# Fitting a helical minibinder to a Hint domain protein

A surface that mixes aromatic rings, acidic side chains and exposed backbone poses a chemical problem: a binder must cover the rings without burying polar groups unpaired. The site on this Hedgehog/Intein (Hint) domain-containing protein from Rhodobacterales was such a surface. Target W97 and D100 lay in a helix, while one loop carried M71 to G76 and another T116 to F120.

Target sequence: MRPSQTGEPVKARAELNAQGFSLGSRILTMDGELPVEFLSPGDRIITRDSGVAELISIRAIRTRCEMVAVMGGSLGHNKPDDDAVVPADQGVFLRDWRADALRGTPRAVVPARELTDGEFIRSLGQQNVTLHILEFDAPHILYVDGMELATELPEPLPHAA

The starting design was a 72-residue minibinder that met this site with two helices.

Starting sequence: GLEAFEAEFERILELMEEGREFHEELLRRRGPKNPKESRRRTRAFLDRIFGARLAFFLAEFEEFLRRERRRQ

Structure prediction before any mutation:
Amino acid sequence: MRPSQTGEPVKARAELNAQGFSLGSRILTMDGELPVEFLSPGDRIITRDSGVAELISIRAIRTRCEMVAVMGGSLGHNKPDDDAVVPADQGVFLRDWRADALRGTPRAVVPARELTDGEFIRSLGQQNVTLHILEFDAPHILYVDGMELATELPEPLPHAA
Amino acid sequence: GLEAFEAEFERILELMEEGREFHEELLRRRGPKNPKESRRRTRAFLDRIFGARLAFFLAEFEEFLRRERRRQ
Repeated sequence: MRPSQTGEPVKARAELNAQGFSLGSRILTMDGELPVEFLSPGDRIITRDSGVAELISIRAIRTRCEMVAVMGGSLGHNKPDDDAVVPADQGVFLRDWRADALRGTPRAVVPARELTDGEFIRSLGQQNVTLHILEFDAPHILYVDGMELATELPEPLPHAA
Repeated sequence: GLEAFEAEFERILELMEEGREFHEELLRRRGPKNPKESRRRTRAFLDRIFGARLAFFLAEFEEFLRRERRRQ
């Protein structure tokens, strides 16, 4: 087991409020790609992990958090399909060499801040933003701006507790 | 044992080469054209991605070697 990362208790979804989707983020749904602000409870959202999931609720929060710019194609395989901006704590699902590099696993969800390279994936610093929080019956991996983004980060990696 | 450490090191090197190739391709398309600056930026990228994993490996390997010397 890697010795890094905290032994903190599992955090509730609400305590991770720096996750979410800003205005104009395009979410893949059964009705096509829709801006996140156009979603309503009951909408059927396409997920990587479960096929289709029903949106239970959506709310917008205003918060101050670090934002990360992700240049089109910088995650490989034309992901994202155009330049995108996400919170630094937004979970990004990886299933290529990066998952093994960062976590030692074939697949991983990591916060966007861990993907920054100073050039193609860059911190924009702290910003006052409105984030849309989508609630489902379980965590899911959504298609957002052509990226695979998780609704929750996994439990923190073990670190000296 | 020693075989496990060798396998992990080989895996790290393979991943670093894959990351290097990926980053250099992005730089060719969307980055500076200066070869020295491109190499410098690729090294920084690899350090950012692999630094912690490599440091952890080296620490574990050094401890393994210390234990093997004491058993002699």

All structures and effects described here came from computational prediction, and none was measured.

## Helix 2 and its neighbours in helix 1

With F56M engineered into the binder, the target was predicted to find it an essentially unchanged partner. Neither phenylalanine nor methionine at this helix 2 position made steady contact with the target, which probably explains the indifference. Binder R30 gained a salt bridge to target D83 without evident benefit, and the starting design was retained.

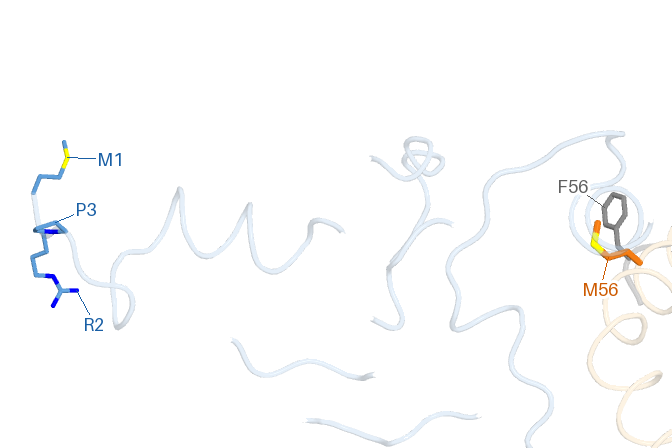
F56M near target M1, R2 and P3, with the old side chain in gray, the new one in orange and target residues in blue. Each close-up shows one of several predicted models, with close polar atoms joined by dashes; the text follows the consensus of the predictions, so the two can differ.

Our model suggested that F45W with R53K hindered recognition of the target. In helix 2, F45 had packed against target W97 and D117, while R53 had formed a salt bridge and a backbone hydrogen bond with target D100. The mutant could not be placed reliably. The larger ring may have crowded its site, or lysine may have lacked arginine's reach, but the effects were not separable.

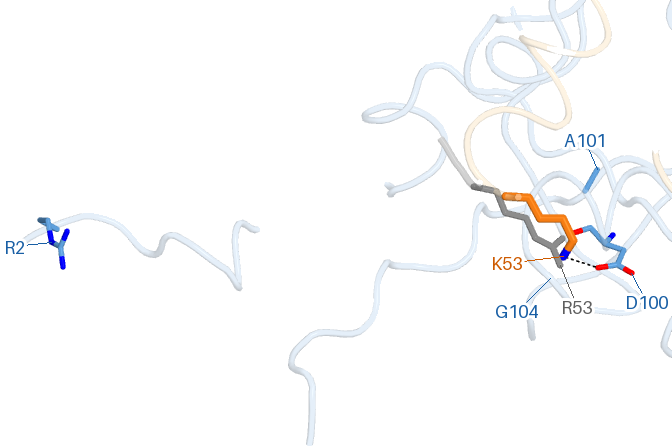
R53K with target D100, A101 and G104.

With R30K and R67E, the predicted association seemed to hold. R30, in helix 1, had rested on target M71 and hydrogen-bonded to the backbone of G72, whereas R67, in helix 2, had no lasting contact. The mutant's binding geometry was uncertain, so this was weak evidence that lysine could stand in for arginine. Neither replacement was kept.

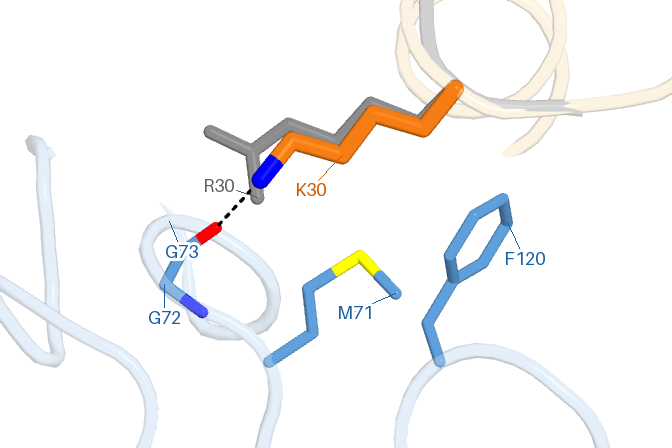
R30K with target M71, G72, G73 and F120.

The mutant carrying E18D and F56Y was predicted to underperform the best design so far. E18, in helix 1, had lain against target W97, and the shorter aspartate may have reached that ring less well. Position 56 had tolerated methionine, but a cost from tyrosine could not be excluded, and no dependable structure of the complex emerged.

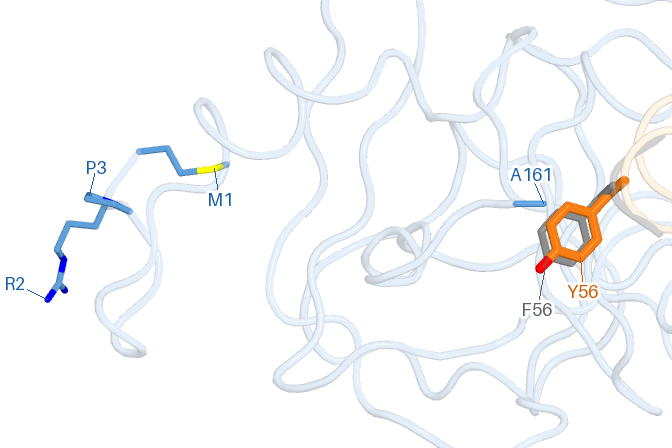
F56Y near target M1, R2, P3 and A161.

For I49M, computed binding weakened. This helix 2 isoleucine had only grazed target W97, A101, L102 and E114, and the mutant's orientation was unresolved. Such light contacts did not explain the loss, although a compact, branched side chain may have suited the space better than flexible methionine.

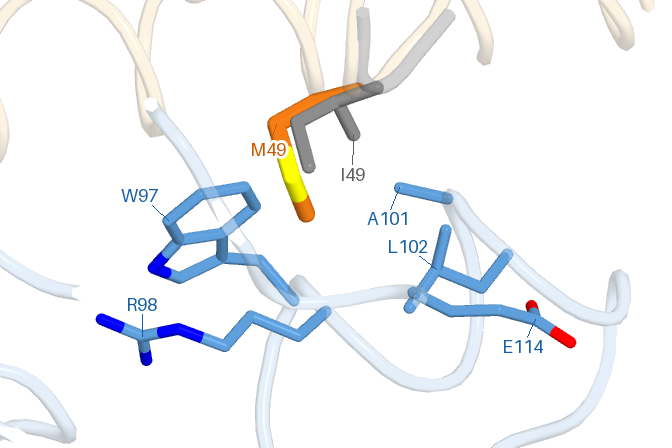
I49M with target W97, A101, L102 and E114.

Given L15I and F45K, the binder was expected to be a looser partner for the target. L15, in helix 1, had packed on target W97 and D100, and F45 on W97 and D117. No trustworthy arrangement was found. Lysine removed an aromatic surface and isoleucine is less favorable in helices than leucine, so either could have contributed.

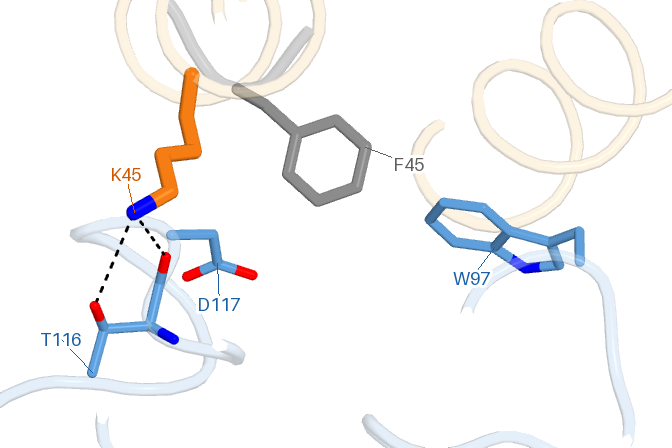
F45K with target W97, T116 and D117.

## The target's two loops and W97

Our model suggested that F22H with L26Q greatly enhanced recognition. In helix 1, F22 had packed against target L75, G76, W97 and R98. H22 stayed against W97 and R98, and added hydrogen bonds to R98 and the backbone of target S74. L26 had packed on target S74 and F120; Q26 kept F120 and hydrogen-bonded to the backbone of target G73. Polar groups beside formerly nonpolar side chains thus acquired partners, a plausible source of the gain.

Helix 2 contacts also changed. Binder S38 now hydrogen-bonded to target E119, R41 moved its packing from target E119 to G118, and F45 and F50 lost their packing on target W97. This mutant became the best design so far.

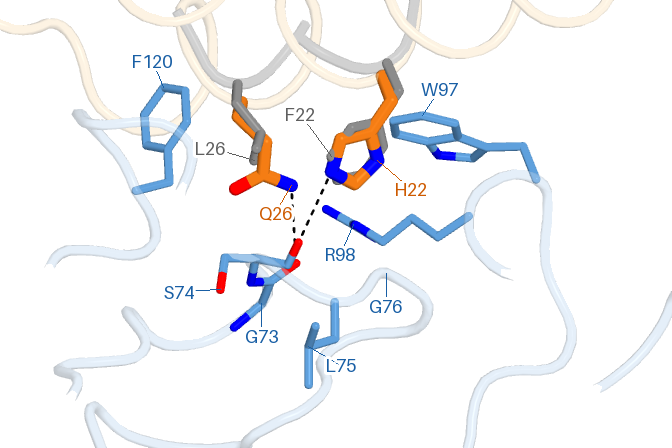
F22H and L26Q with target G73, S74, L75, G76, W97, R98 and F120.

With S38A, the predicted association seemed to deteriorate sharply, and the binder no longer had a well-defined position. S38, early in helix 2, had packed against target E119 and hydrogen-bonded to it. Alanine differs from serine only by the hydroxyl, so losing that bond was the simplest explanation.

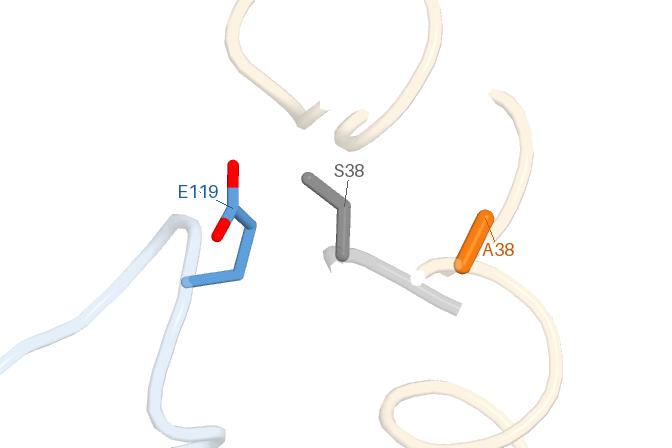
S38A beside target E119, with the mutant laid onto the earlier design's pose.

The G19L and F50A mutant was predicted to fall far short of the best design so far. G19, in helix 1, had just brushed target W97, and F50, in helix 2, had packed on target A101. Leucine may have crowded the tryptophan, while alanine may have left a cavity. With paired replacements and no reliable structure, neither cause was established.

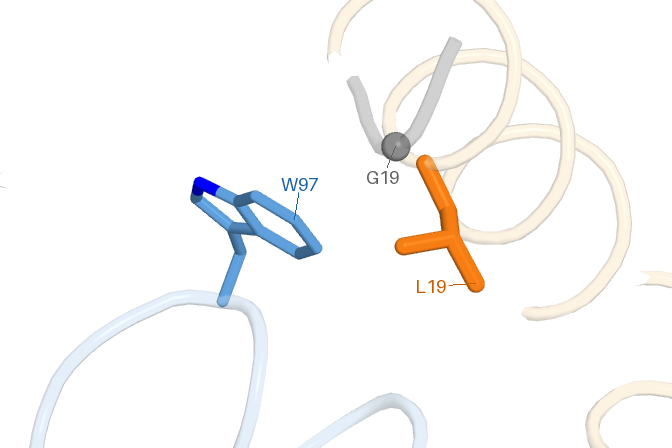
G19L beside target W97.

For Q26Y with T42L, computed binding was about the same. Y26 hydrogen-bonded to the backbone of target G72 instead of G73, and packed on G73, S74 and F120. In helix 2, L42 met target D117, E119 and F120, as threonine had. Binder F50 regained target W97, while H23 and R30 lost target F120. The exchanges apparently balanced, and the pair was not adopted.

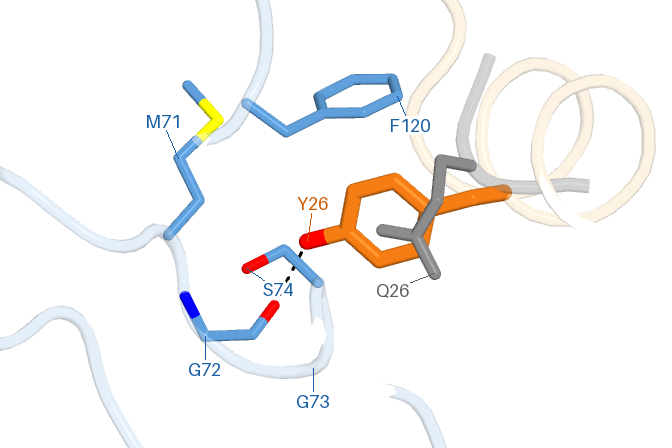
Q26Y with target G72, G73, S74 and F120.

With T42P engineered in, the target was predicted to find the binder a far looser partner. The threonine's packing on target D117, E119 and F120 gave way to an ill-defined complex. Since leucine had been accommodated here, the likely problem was the backbone: proline lacks an amide hydrogen and could have distorted helix 2.

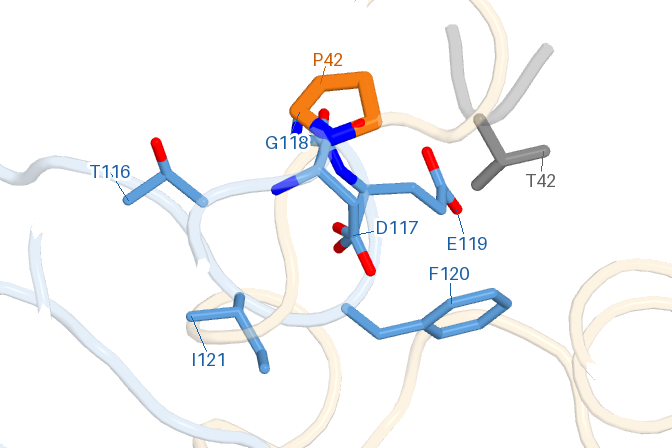
T42P near target D117, E119 and F120, with the mutant laid onto the earlier design's pose.

Our model suggested that the reversion Q26L had little effect on recognition. Leucine gave up the hydrogen bond to target G73 and packed on S74 and F120, while binder F50 gained target W97 and R30 lost target F120. Because this mutant differed from the start only by F22H, it pointed to histidine as the main source of the earlier gain. Q26 stayed in the design.

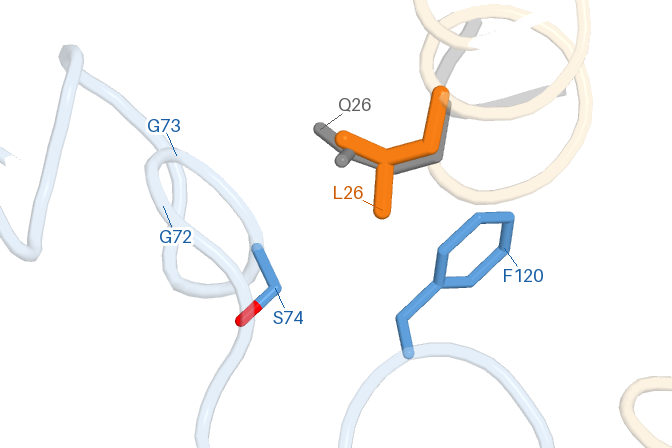
Q26L with target G72, G73, S74 and F120.

With R30F and L46R, the predicted association seemed to deteriorate badly, leaving no credible binding arrangement. R30 had packed on target M71 and F120 and bonded to the G72 backbone, a bond that a phenyl ring cannot make. L46, in helix 2, had packed on target W97, where arginine may have buried a charge. Either change could have been responsible.

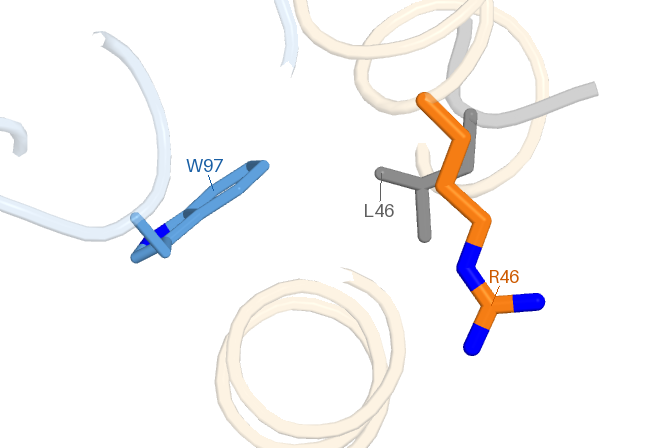
L46R beside target W97, with the mutant laid onto the earlier design's pose.

The H23Y mutant was predicted to outperform the best design so far by a wide margin. H23, in helix 1, had packed only on target F120. Tyrosine spanned target W97, D117 and F120 and hydrogen-bonded to D117, so its ring and hydroxyl appeared to serve both the aromatic and acidic sides of the site. Binder F50 also regained target W97. Packing was lost between H22 and target R98, L27 and target F120, and T42 and target D117. H23Y was carried forward.

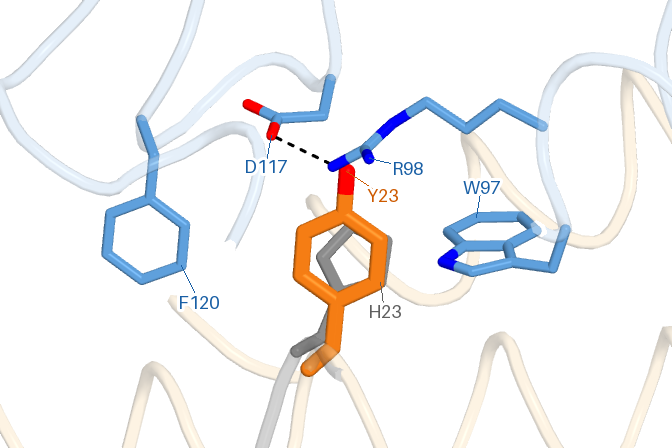
H23Y with target W97, R98, D117 and F120.

For H22R, computed binding weakened severely, and the complex could not be modelled with confidence. H22 had rested on target W97 while hydrogen-bonding to R98 and the S74 backbone. Arginine probably brought too much length, and a positive charge close to target R98. Alongside the phenylalanine result, this suggested a need for a compact, polar ring.

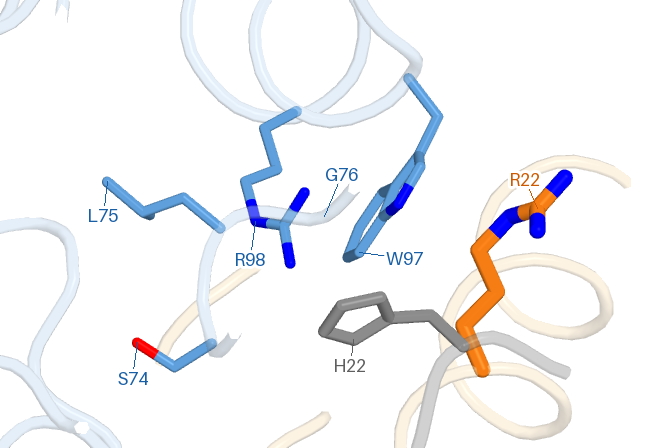
H22R with target S74, L75, G76, W97 and R98.

## The D100 region and the adjoining helix 2 face

Carrying R53T, the binder was expected to be a looser partner for the target. R53 had engaged target D100 through a salt bridge and a backbone hydrogen bond, and had packed on A101. Threonine instead bonded to the A101 backbone. New packing of binder L27 on target F120 and I49 on target A101 apparently did not make up for the lost charge pair.

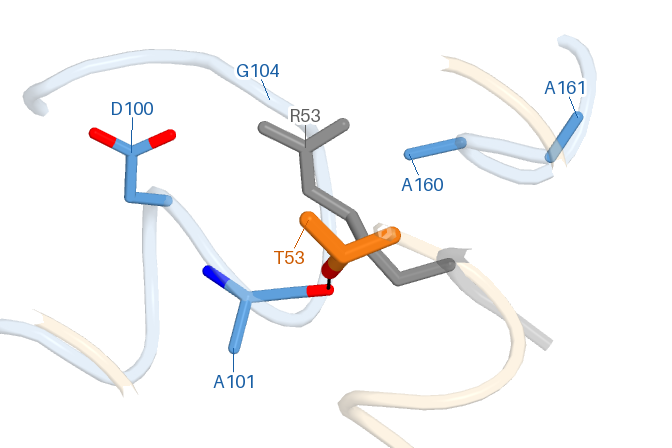
R53T with target D100, A101 and G104.

Our model suggested that R29Y with F45L strongly hindered recognition, and the mutant's placement was unreliable. R29, in helix 1, had no persistent target contact, whereas F45 had by then settled against target L115, T116 and D117. The smaller leucine was therefore the likelier cause, although position 45 was never changed alone.

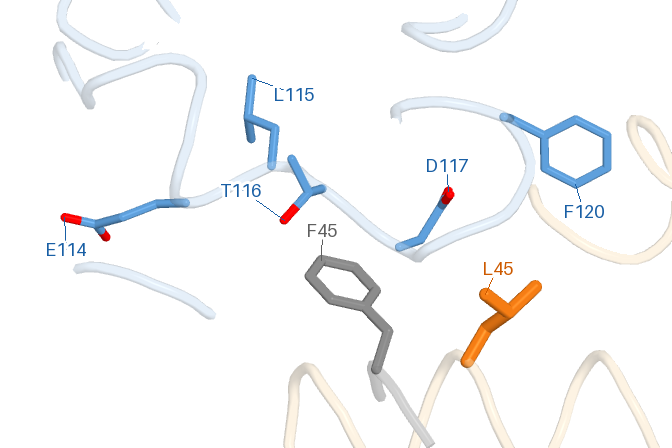
F45L with target L115, T116 and D117.

With L15S, the predicted association seemed to improve. Serine preserved leucine's contacts with target W97 and D100 and added a hydrogen bond to D100, suggesting that a small donor suited this acidic neighbourhood. Binder R11 lost its salt bridge to target D100, but R53 gained packing on target D100 and G104, and I49 on target A101. The replacement was kept.

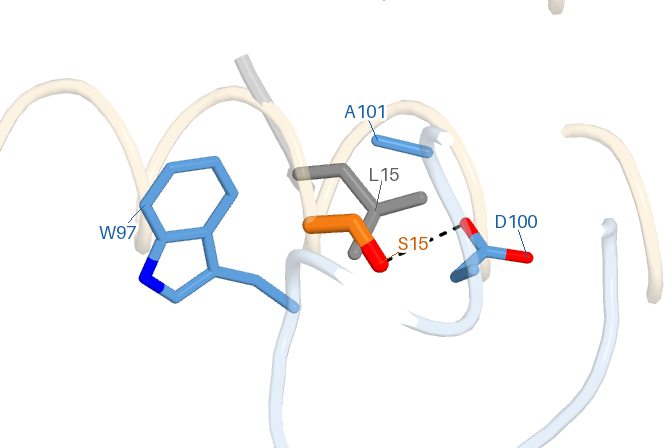
L15S with target W97, D100 and A101.

## The whole interface

The best design overall combined L15S, F22H, H23Y and L26Q. It was predicted to bind far better than the start, with a confidently modelled interface.

Final sequence: GLEAFEAEFERILESMEEGREHYEEQLRRRGPKNPKESRRRTRAFLDRIFGARLAFFLAEFEEFLRRERRRQ

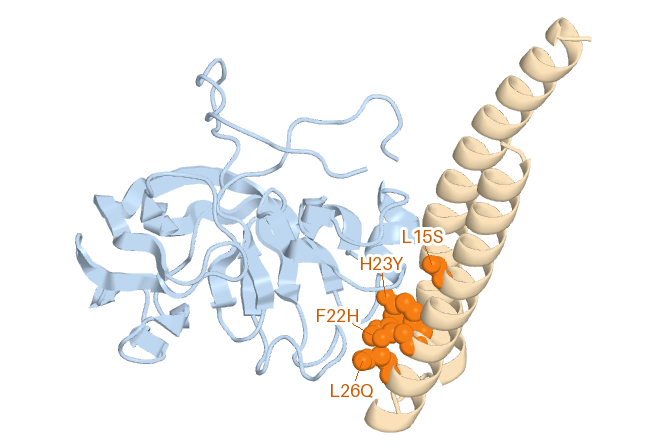
The final complex, with the target in pale blue, the binder in pale orange and side chains that differ from the start as orange spheres.

The predictions favored covering the target's aromatic rings while pairing the polar groups around them. The clearest preferences were for binder H22, bonding to target S74 and R98, and Y23, linking target W97, D117 and F120. Small hydroxyl side chains were favored at binder positions 15 and 38, facing target D100 and E119, as was arginine at 53, opposite target D100. Isoleucine was preferred to methionine at binder position 49. Binder E18, G19, R30, F45, L46 and F50 also appeared worth preserving, although they were changed only in pairs.

Binder position 26 accepted glutamine, leucine or tyrosine, and position 42 accepted leucine alongside that tyrosine. The predictions argued against arginine at binder position 22, proline at 42, and removing the hydroxyl at 38 or the long, charged side chain at 53.